# Minibinder design against a Burkholderia DUF7689 domain-containing protein

Target, the Burkholderia DUF7689 domain-containing protein (possibly one domain of it): MTFSDDEHRAVKGLFPSLADDTFKITSPRTHDYNCIAWAAGDQGNWWWPDGMNYWPDGLPLDDSIDNFVKAFEGLGYERCDSSGLEDGYEKVVIYAESSRTKHMARQLDDGCWTSKLGNLYDIRHGQPTDVDGQHYGKSQVFLRRPKANGA

Starting minibinder: QTPAEEFKEFAKKNEDIEKVADFLIDLLESGHVSSDSEEKEEIFKAFKEFIKDLSPEEQDKVFLALEASP

Modelled complex:
Amino acid sequence: MTFSDDEHRAVKGLFPSLADDTFKITSPRTHDYNCIAWAAGDQGNWWWPDGMNYWPDGLPLDDSIDNFVKAFEGLGYERCDSSGLEDGYEKVVIYAESSRTKHMARQLDDGCWTSKLGNLYDIRHGQPTDVDGQHYGKSQVFLRRPKANGA
Amino acid sequence: QTPAEEFKEFAKKNEDIEKVADFLIDLLESGHVSSDSEEKEEIFKAFKEFIKDLSPEEQDKVFLALEASP
């Protein structure tokens, strides 16, 4: 799938820290799922703790970092200290501003990261801080879980 | 102060139009607003007044930021 230079420039305008050598648009625009769903591996739902979208049963309907940590602990994740690749593990990261969650990204097998940009594209980016800034706040809480065997 | 009045006040005080877009999303996701169609209508009226004086390039930036929100 091929995306125009204008589309790449528009995304780099939102996230000025995206680096040319690692940044790539990797999907068409879609409304089918958001960044949280994408981090969870779900391409069929929008996830948000608002009472209108999907959110795990038994968790609060608020955007606190801890609520998002708990949602992903329910998927087998645990907090960890870094963004680096660890053999046998996969990682996600929570972005926040003023203790309110703004975004999540998922680590790829080569140590790069992928983000779903709301109703826009999936992208690939080199490191979590590439999409830090005004829109998503700061990448700050990392979680890891064991990879499934043969995944 | 109503959510629509909060939006107008924030938009007046902030020259960074992308911050205004992010605030709109935060507001629409708060409390009763997500399920209150009359309050949503008032917020959208305030948003329309905000974008009406923006250049086409500025409008594109605002809409792109809204589309990128979680």
């Amino acid at each position: 799938m091929t995306f125009s230079d204008d589309e790449h420039r528009a995304v780099k305008g939102l996230f000025p820290s995206l680096a040319d050598d690692t940044f790539k648009i990797t999907s068409p625009r879609t409304h089918d799922y958001n960044c949280i769903a994408w981090a969870a591996g779900d391409q069929g739902n929008w996830w948000w703790p608002d009472g209108m979208n999907y959110w795990p049963d038994g968790l609060p309907l608020d955007d606190s970092i801890d609520n998002f940590v708990k949602a992903f602990e329910g998927l087998g994740y645990e907090r960890c200290d870094s963004s680096g690749l660890e053999d046998g593990y996969e990682k996600v990261v929570i972005y926040a501003e003023s203790s309110r969650t703004k975004h999540m990204a998922r680590q790829l097998d080569d140590g790069c990261w992928t983000s779903k940009l709301g109703n826009l594209y999936d992208i690939r980016h080199g490191q979590p801080t590439d999409v830090d800034g005004q829109h998503y706040g700061k990448s700050q809480v990392f979680l890891r879980r064991p990879k499934a065997n043969g995944a | 102060q109503t959510p629509a009045e909060e939006f107008k006040e924030f938009a007046k005080k902030n020259e960074d139009i992308e911050k205004v877009a992010d605030f709109l999303i935060d507001l629409l996701e708060s409390g009763h607003v997500s399920s209150d169609s009359e309050e949503k209508e008032e917020i959208f009226k305030a948003f329309k007044e905000f974008i009406k004086d923006l250049s086409p390039e500025e409008q594109d930036k605002v809409f792109l930021a809204l589309e990128a929100s979680p």

All structures and binding outcomes here come from computational prediction, and none has been measured.

## E18Q/D26G

E18Q/D26G ranks worse than the starting design, which remains the reference (the best design so far). Both swaps remove acids from binder helix 2: E18 hydrogen-bonds to and rests against target H135, and D26 forms salt bridges with target R100 and K102. The variant has no reliable pose. Lost charge pairing or a helix loosened by glycine could be responsible, but the two swaps cannot be judged separately.

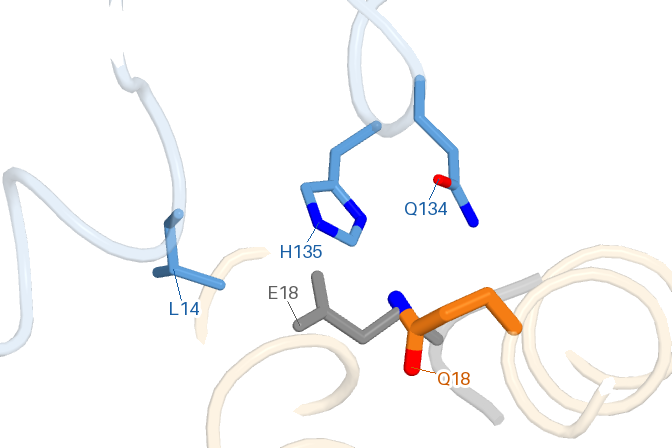
E18Q near target L14, Q134 and H135, with the old side chain gray, the new one orange and target residues blue. Dashes in these pictures mark polar contacts in a single prediction; the description keeps to bonds found in a majority of the models.

## S34W

S34W leaves computed binding about level and is not kept. In binder helix 3, serine only grazes target D50 and M52, whereas tryptophan lies against M52. An aromatic ring suits methionine, but this contact seems to add little.

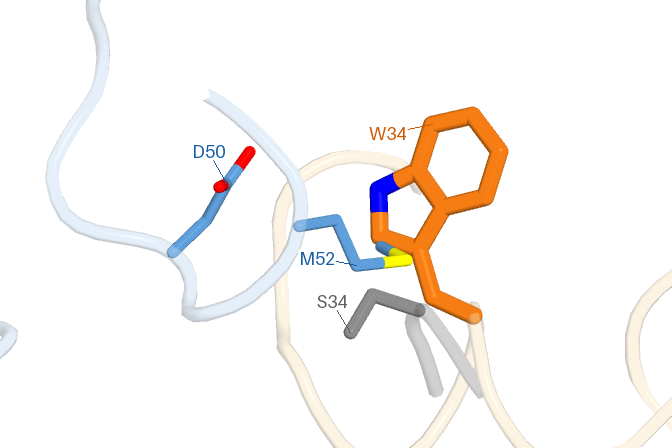
S34W beside target D50 and M52.

## L64M

With L64M, the ranking is essentially unchanged, so leucine stays. L64, in binder helix 5, sits on a hydrophobic patch formed by target A10, L14 and L120. Methionine keeps these contacts and also reaches target V11, suggesting that either flexible, nonpolar side chain covers the patch adequately.

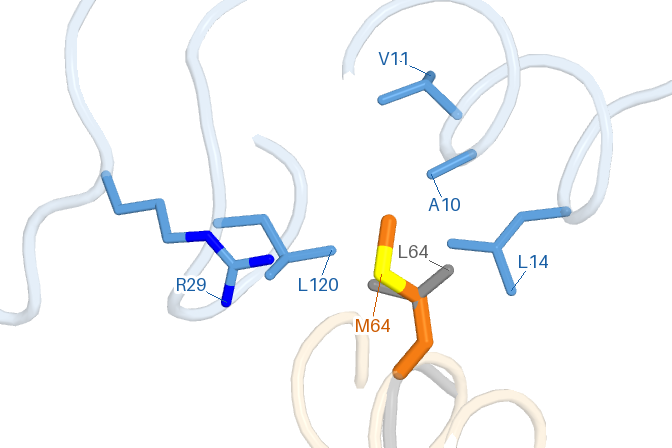
L64M among target A10, V11, L14 and L120.

## S69A/P70R

S69A/P70R is predicted to bind better and becomes the reference. Both swaps lie in the binder's C-terminal tail. Position 69 skims target W46 and G118 before and after, losing a faint touch on N119. P70 rests on target W48 and K102, while R70 lies against W46 and W48, makes a backbone hydrogen bond to target N34, and pairs backbone to backbone with target C35.

Unlike proline, arginine has a backbone NH to donate, and its long side chain suits tryptophan rings. The contacts point to position 70, though neither swap is tested alone.

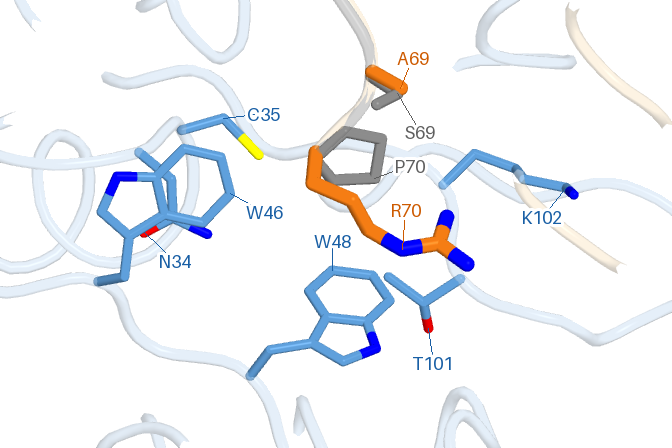
S69A/P70R with target N34, C35, W46, W48 and K102.

## A68R/R70E

Computed binding goes down sharply with A68R/R70E, and the pair is dropped. A68, in binder helix 5, makes a backbone hydrogen bond to target Y136, and R70 holds the tail against the target's tryptophans. No dependable pose emerges for the variant. Arginine may be too bulky where the backbone approaches so closely, and glutamate may be a poor partner for the aromatic rings.

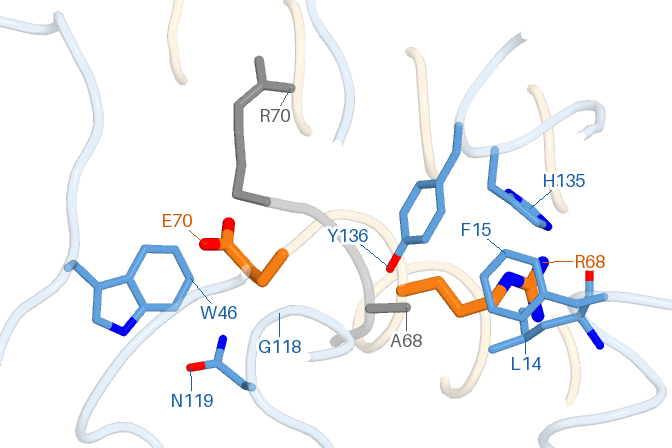
A68R/R70E laid onto the reference pose, near target W46, G118, N119 and Y136.

## E29R/L64D

E29R/L64D ranks far worse, and the reference stands. E29, in binder helix 2, has no stable target contact, whereas L64 covers target A10, L14 and L120. The variant cannot be placed with confidence. Burying aspartate on that nonpolar patch would cost it its hydration, a plausible cause, although E29R may contribute.

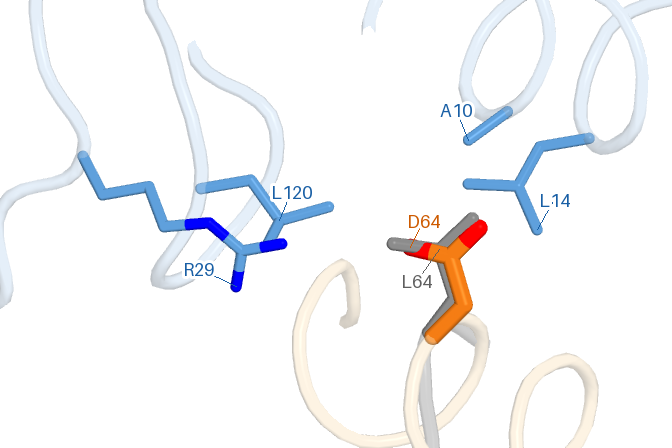
L64D laid onto the reference pose, near target A10, L14 and L120.

## K19E/A65P

The pair K19E/A65P is expected to hurt and is set aside. In binder helix 2, K19 leans on target Q134, which glutamate only brushes. In helix 5, proline turns alanine's faint contact with target L14 and H135 into real packing, and binder A68 gains contact with target L117. The added packing does not explain the decline; proline may strain the helix, or the charge reversal may be unfavorable.

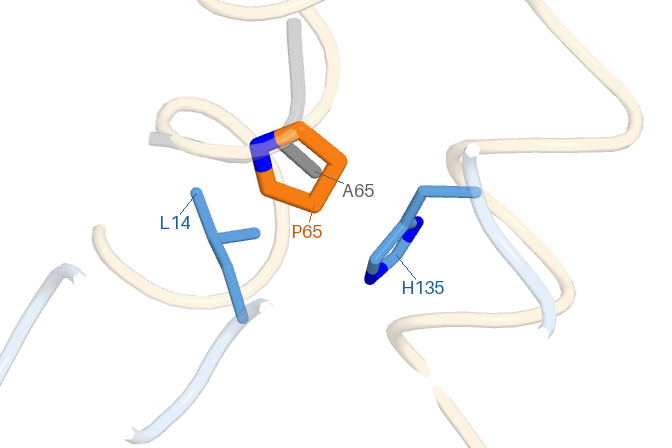
A65P beside target L14 and H135.

## E67L

The modelled interface deteriorates greatly with E67L, which is not carried forward. E67, in binder helix 5, shares a backbone-to-backbone hydrogen bond with target N119 and lies against target L120. L67 instead meets target L14 and L117, and the binder adopts a different pose. Leucine could in principle make the same backbone bond, so its attraction to these nonpolar residues may be drawing the helix out of position.

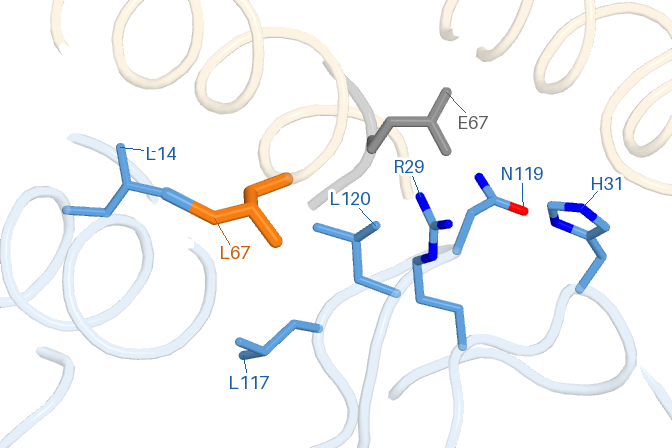
E67L with target L14, L117, N119 and L120.

## D22Y

D22Y is predicted to bind much worse, so aspartate stays. From binder helix 2, D22 both hydrogen-bonds to and presses against target H135, but tyrosine keeps only the packing. Binder D16 gains a hydrogen bond to target Q134, while binder K19 loses its packing there. H135 appears to need a short hydrogen-bonding partner at this spot, which a large ring cannot replace.

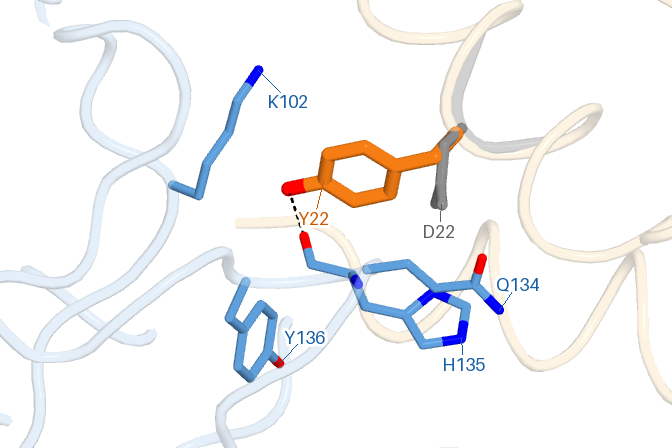
D22Y near target K102, Q134, H135 and Y136.

## L64Y/E67Y

L64Y/E67Y sends computed binding steeply down and is discarded. The swaps replace the helix 5 residues that cover target A10, L14 and L120 and bond to target N119. The resulting pose is uncertain. Crowding by a rigid ring is possible, but this design alone cannot show at which position.

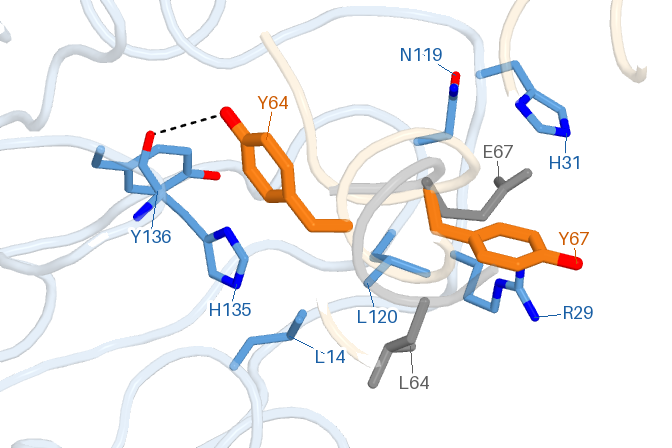
L64Y/E67Y near target L14, N119 and L120.

## A65V

A65V ranks better and becomes the reference. Alanine in binder helix 5 is only just in reach of target L14 and H135, while valine sits firmly against H135. Its extra methyl groups probably fill space beside the histidine ring. Binder K19 stops packing against target Q134, suggesting that this contact is dispensable.

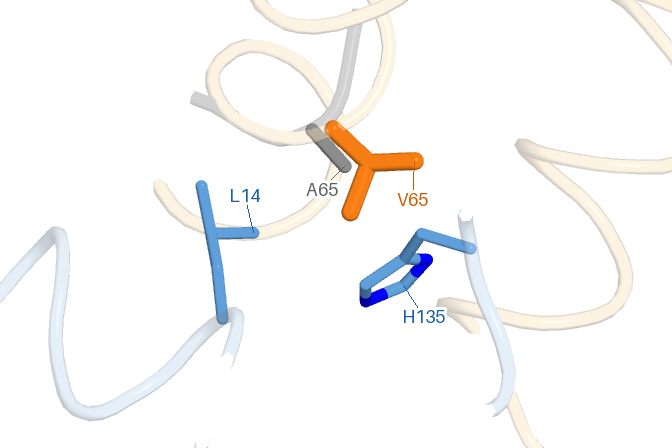
A65V beside target L14 and H135.

## K61A/A69N

Computed binding goes down with K61A/A69N, and neither swap is kept. Binder position 61, in helix 5, has no lasting target contact in either form. In the tail, N69 grazes target W46 and G118 as alanine does, and also brushes H135. These small differences do not account for the result.

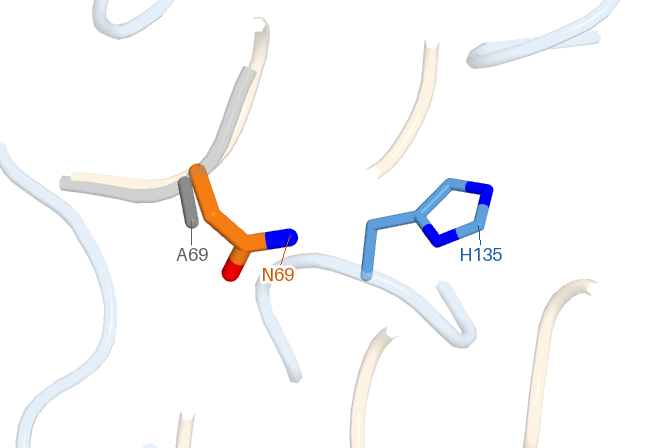
A69N near target H135.

## E18H/V65N

E18H/V65N is expected to hurt badly, leaving the reference in place. Binder position 18 shifts its hydrogen bond and packing from target H135 to Q134. N65 keeps valine's contact with H135 and adds a hydrogen bond, but binder D22 loses its hold on that histidine and pairs with target K102. Binder D26 moves from K102 to target R100, and binder A68 picks up target L117.

Helix 2 thus changes partners along its length. The new contacts apparently cannot replace the two acids on H135, whichever swap drives the shift.

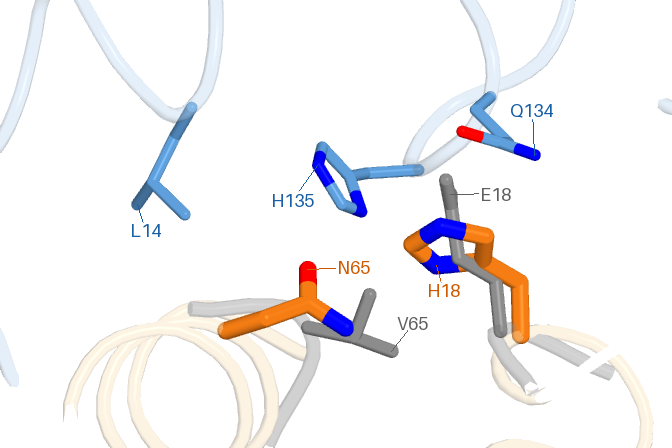
E18H/V65N near target L14, Q134 and H135, with the old binder laid onto the new pose.

## K19R/E67N

K19R/E67N makes no appreciable difference to the ranking and is not adopted. Binder R19, like lysine, scarcely reaches target Q134. Binder N67 preserves the backbone bond to target N119 and the contact with L120, adding packing and another hydrogen bond to N119. The negative charge at 67 seems unnecessary while this arrangement holds.

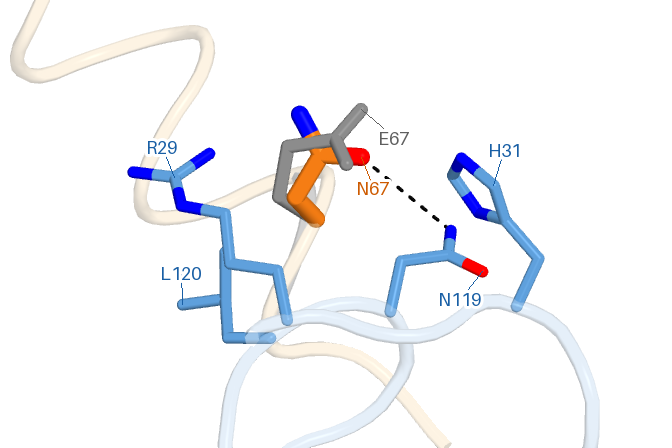
E67N with target R29, H31, N119 and L120.

## E67Y

E67Y is predicted to bind about as well as the reference, which keeps glutamate. Tyrosine retains both the backbone bond to target N119 and the packing against L120. Binder position 67 therefore has room for a ring. This suggests that the earlier L64Y/E67Y decline came from L64Y or the combination, although that design also lacked V65.

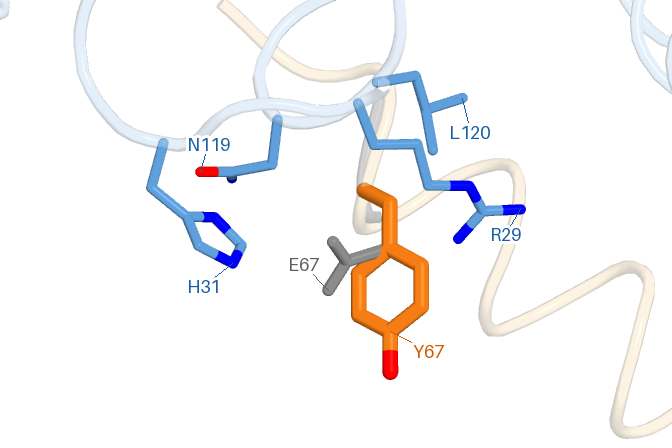
E67Y with target R29, H31, N119 and L120.

## E29F/G31P

The modelled interface improves with E29F/G31P, making it the reference. In binder helix 2, E29 sits near the like-charged target D63; phenylalanine removes that repulsion and settles against target W46 and W48. In helix 3, G31 has no persistent target contact, while proline rests on target D50 and L61.

Binder S34 now packs against and hydrogen-bonds to target D50, and binder S35 meets target M52. In exchange, binder L64 leaves target L120 and binder R70 leaves target W46. Aromatic packing, charge relief and a stiffer backbone could all contribute, so the credit belongs to the pair.

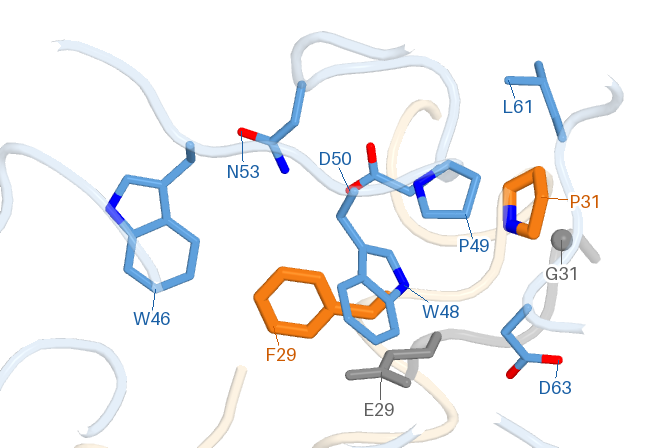
E29F/G31P with target W46, W48, D50, L61 and D63.

## P31E/A68P

P31E/A68P ranks far below the reference and is dropped. Binder P31 rests on target D50 and L61, and binder A68 makes backbone hydrogen bonds to target G118 and Y136. The variant yields no trustworthy pose. Glutamate may be repelled by D50, while proline lacks a backbone NH and may distort helix 5.

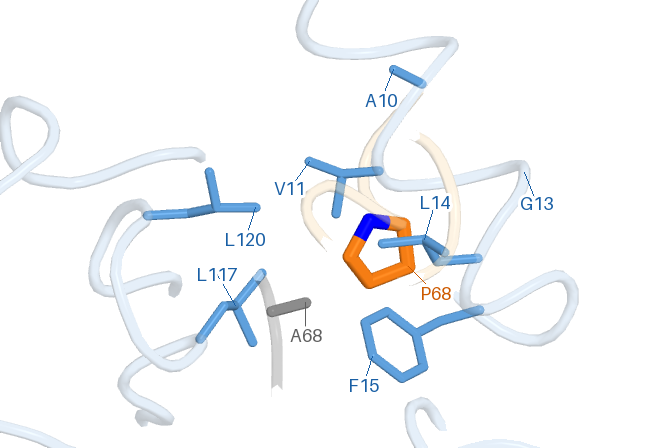
A68P laid onto the reference pose, near target L14, F15, L117 and L120.

## The final design

The best design carries E29F/G31P/A65V/S69A/P70R. It is predicted to bind far better than the start, with a confidently modelled interface.

Final sequence: QTPAEEFKEFAKKNEDIEKVADFLIDLLFSPHVSSDSEEKEEIFKAFKEFIKDLSPEEQDKVFLVLEAAR

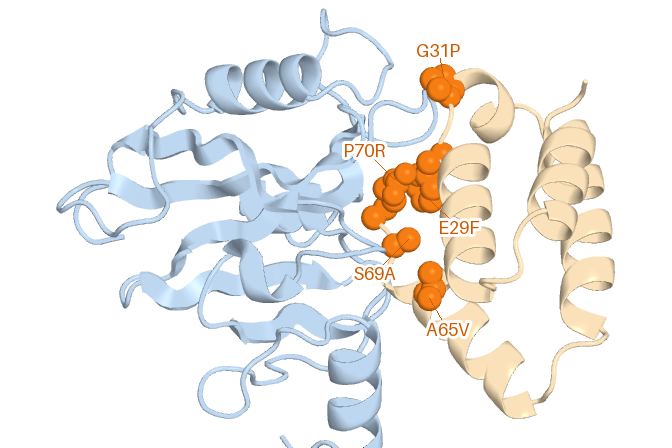
The final complex, with the target pale blue, the binder pale orange and side chains that differ from the start as orange spheres.

## What this target wants

The predictions favor surrounding target H135 with the binder's acidic E18 and D22 and a compact nonpolar V65, with D26 nearby to pair with target K102. On the target's A10/L14 patch, they favor leucine or methionine at binder position 64.

The binder's C-terminal end appears to rely on backbone hydrogen bonds: 67 to target N119, 68 to G118 and Y136, and 70 to N34 and C35. Glutamate, asparagine or tyrosine serves at 67, and glutamate also forms a salt bridge with target R29 in the final model. The best-ranked design has alanines at 68 and 69 and arginine at 70. Its F29 covers target W46 and W48, and its P31 meets target D50 and L61.

The clearest swaps to avoid, each predicted to hurt greatly on its own, are D22Y and E67L. Evidence from paired swaps also argues, less firmly, against replacing the acids at binder 18 and 26, aspartate or tyrosine at 64, proline at 65 or 68, arginine at 68, and glutamate at 31 or 70. Extra contact alone earns little; the predictions favor new packing that leaves the bonds to target H135 and N119 intact.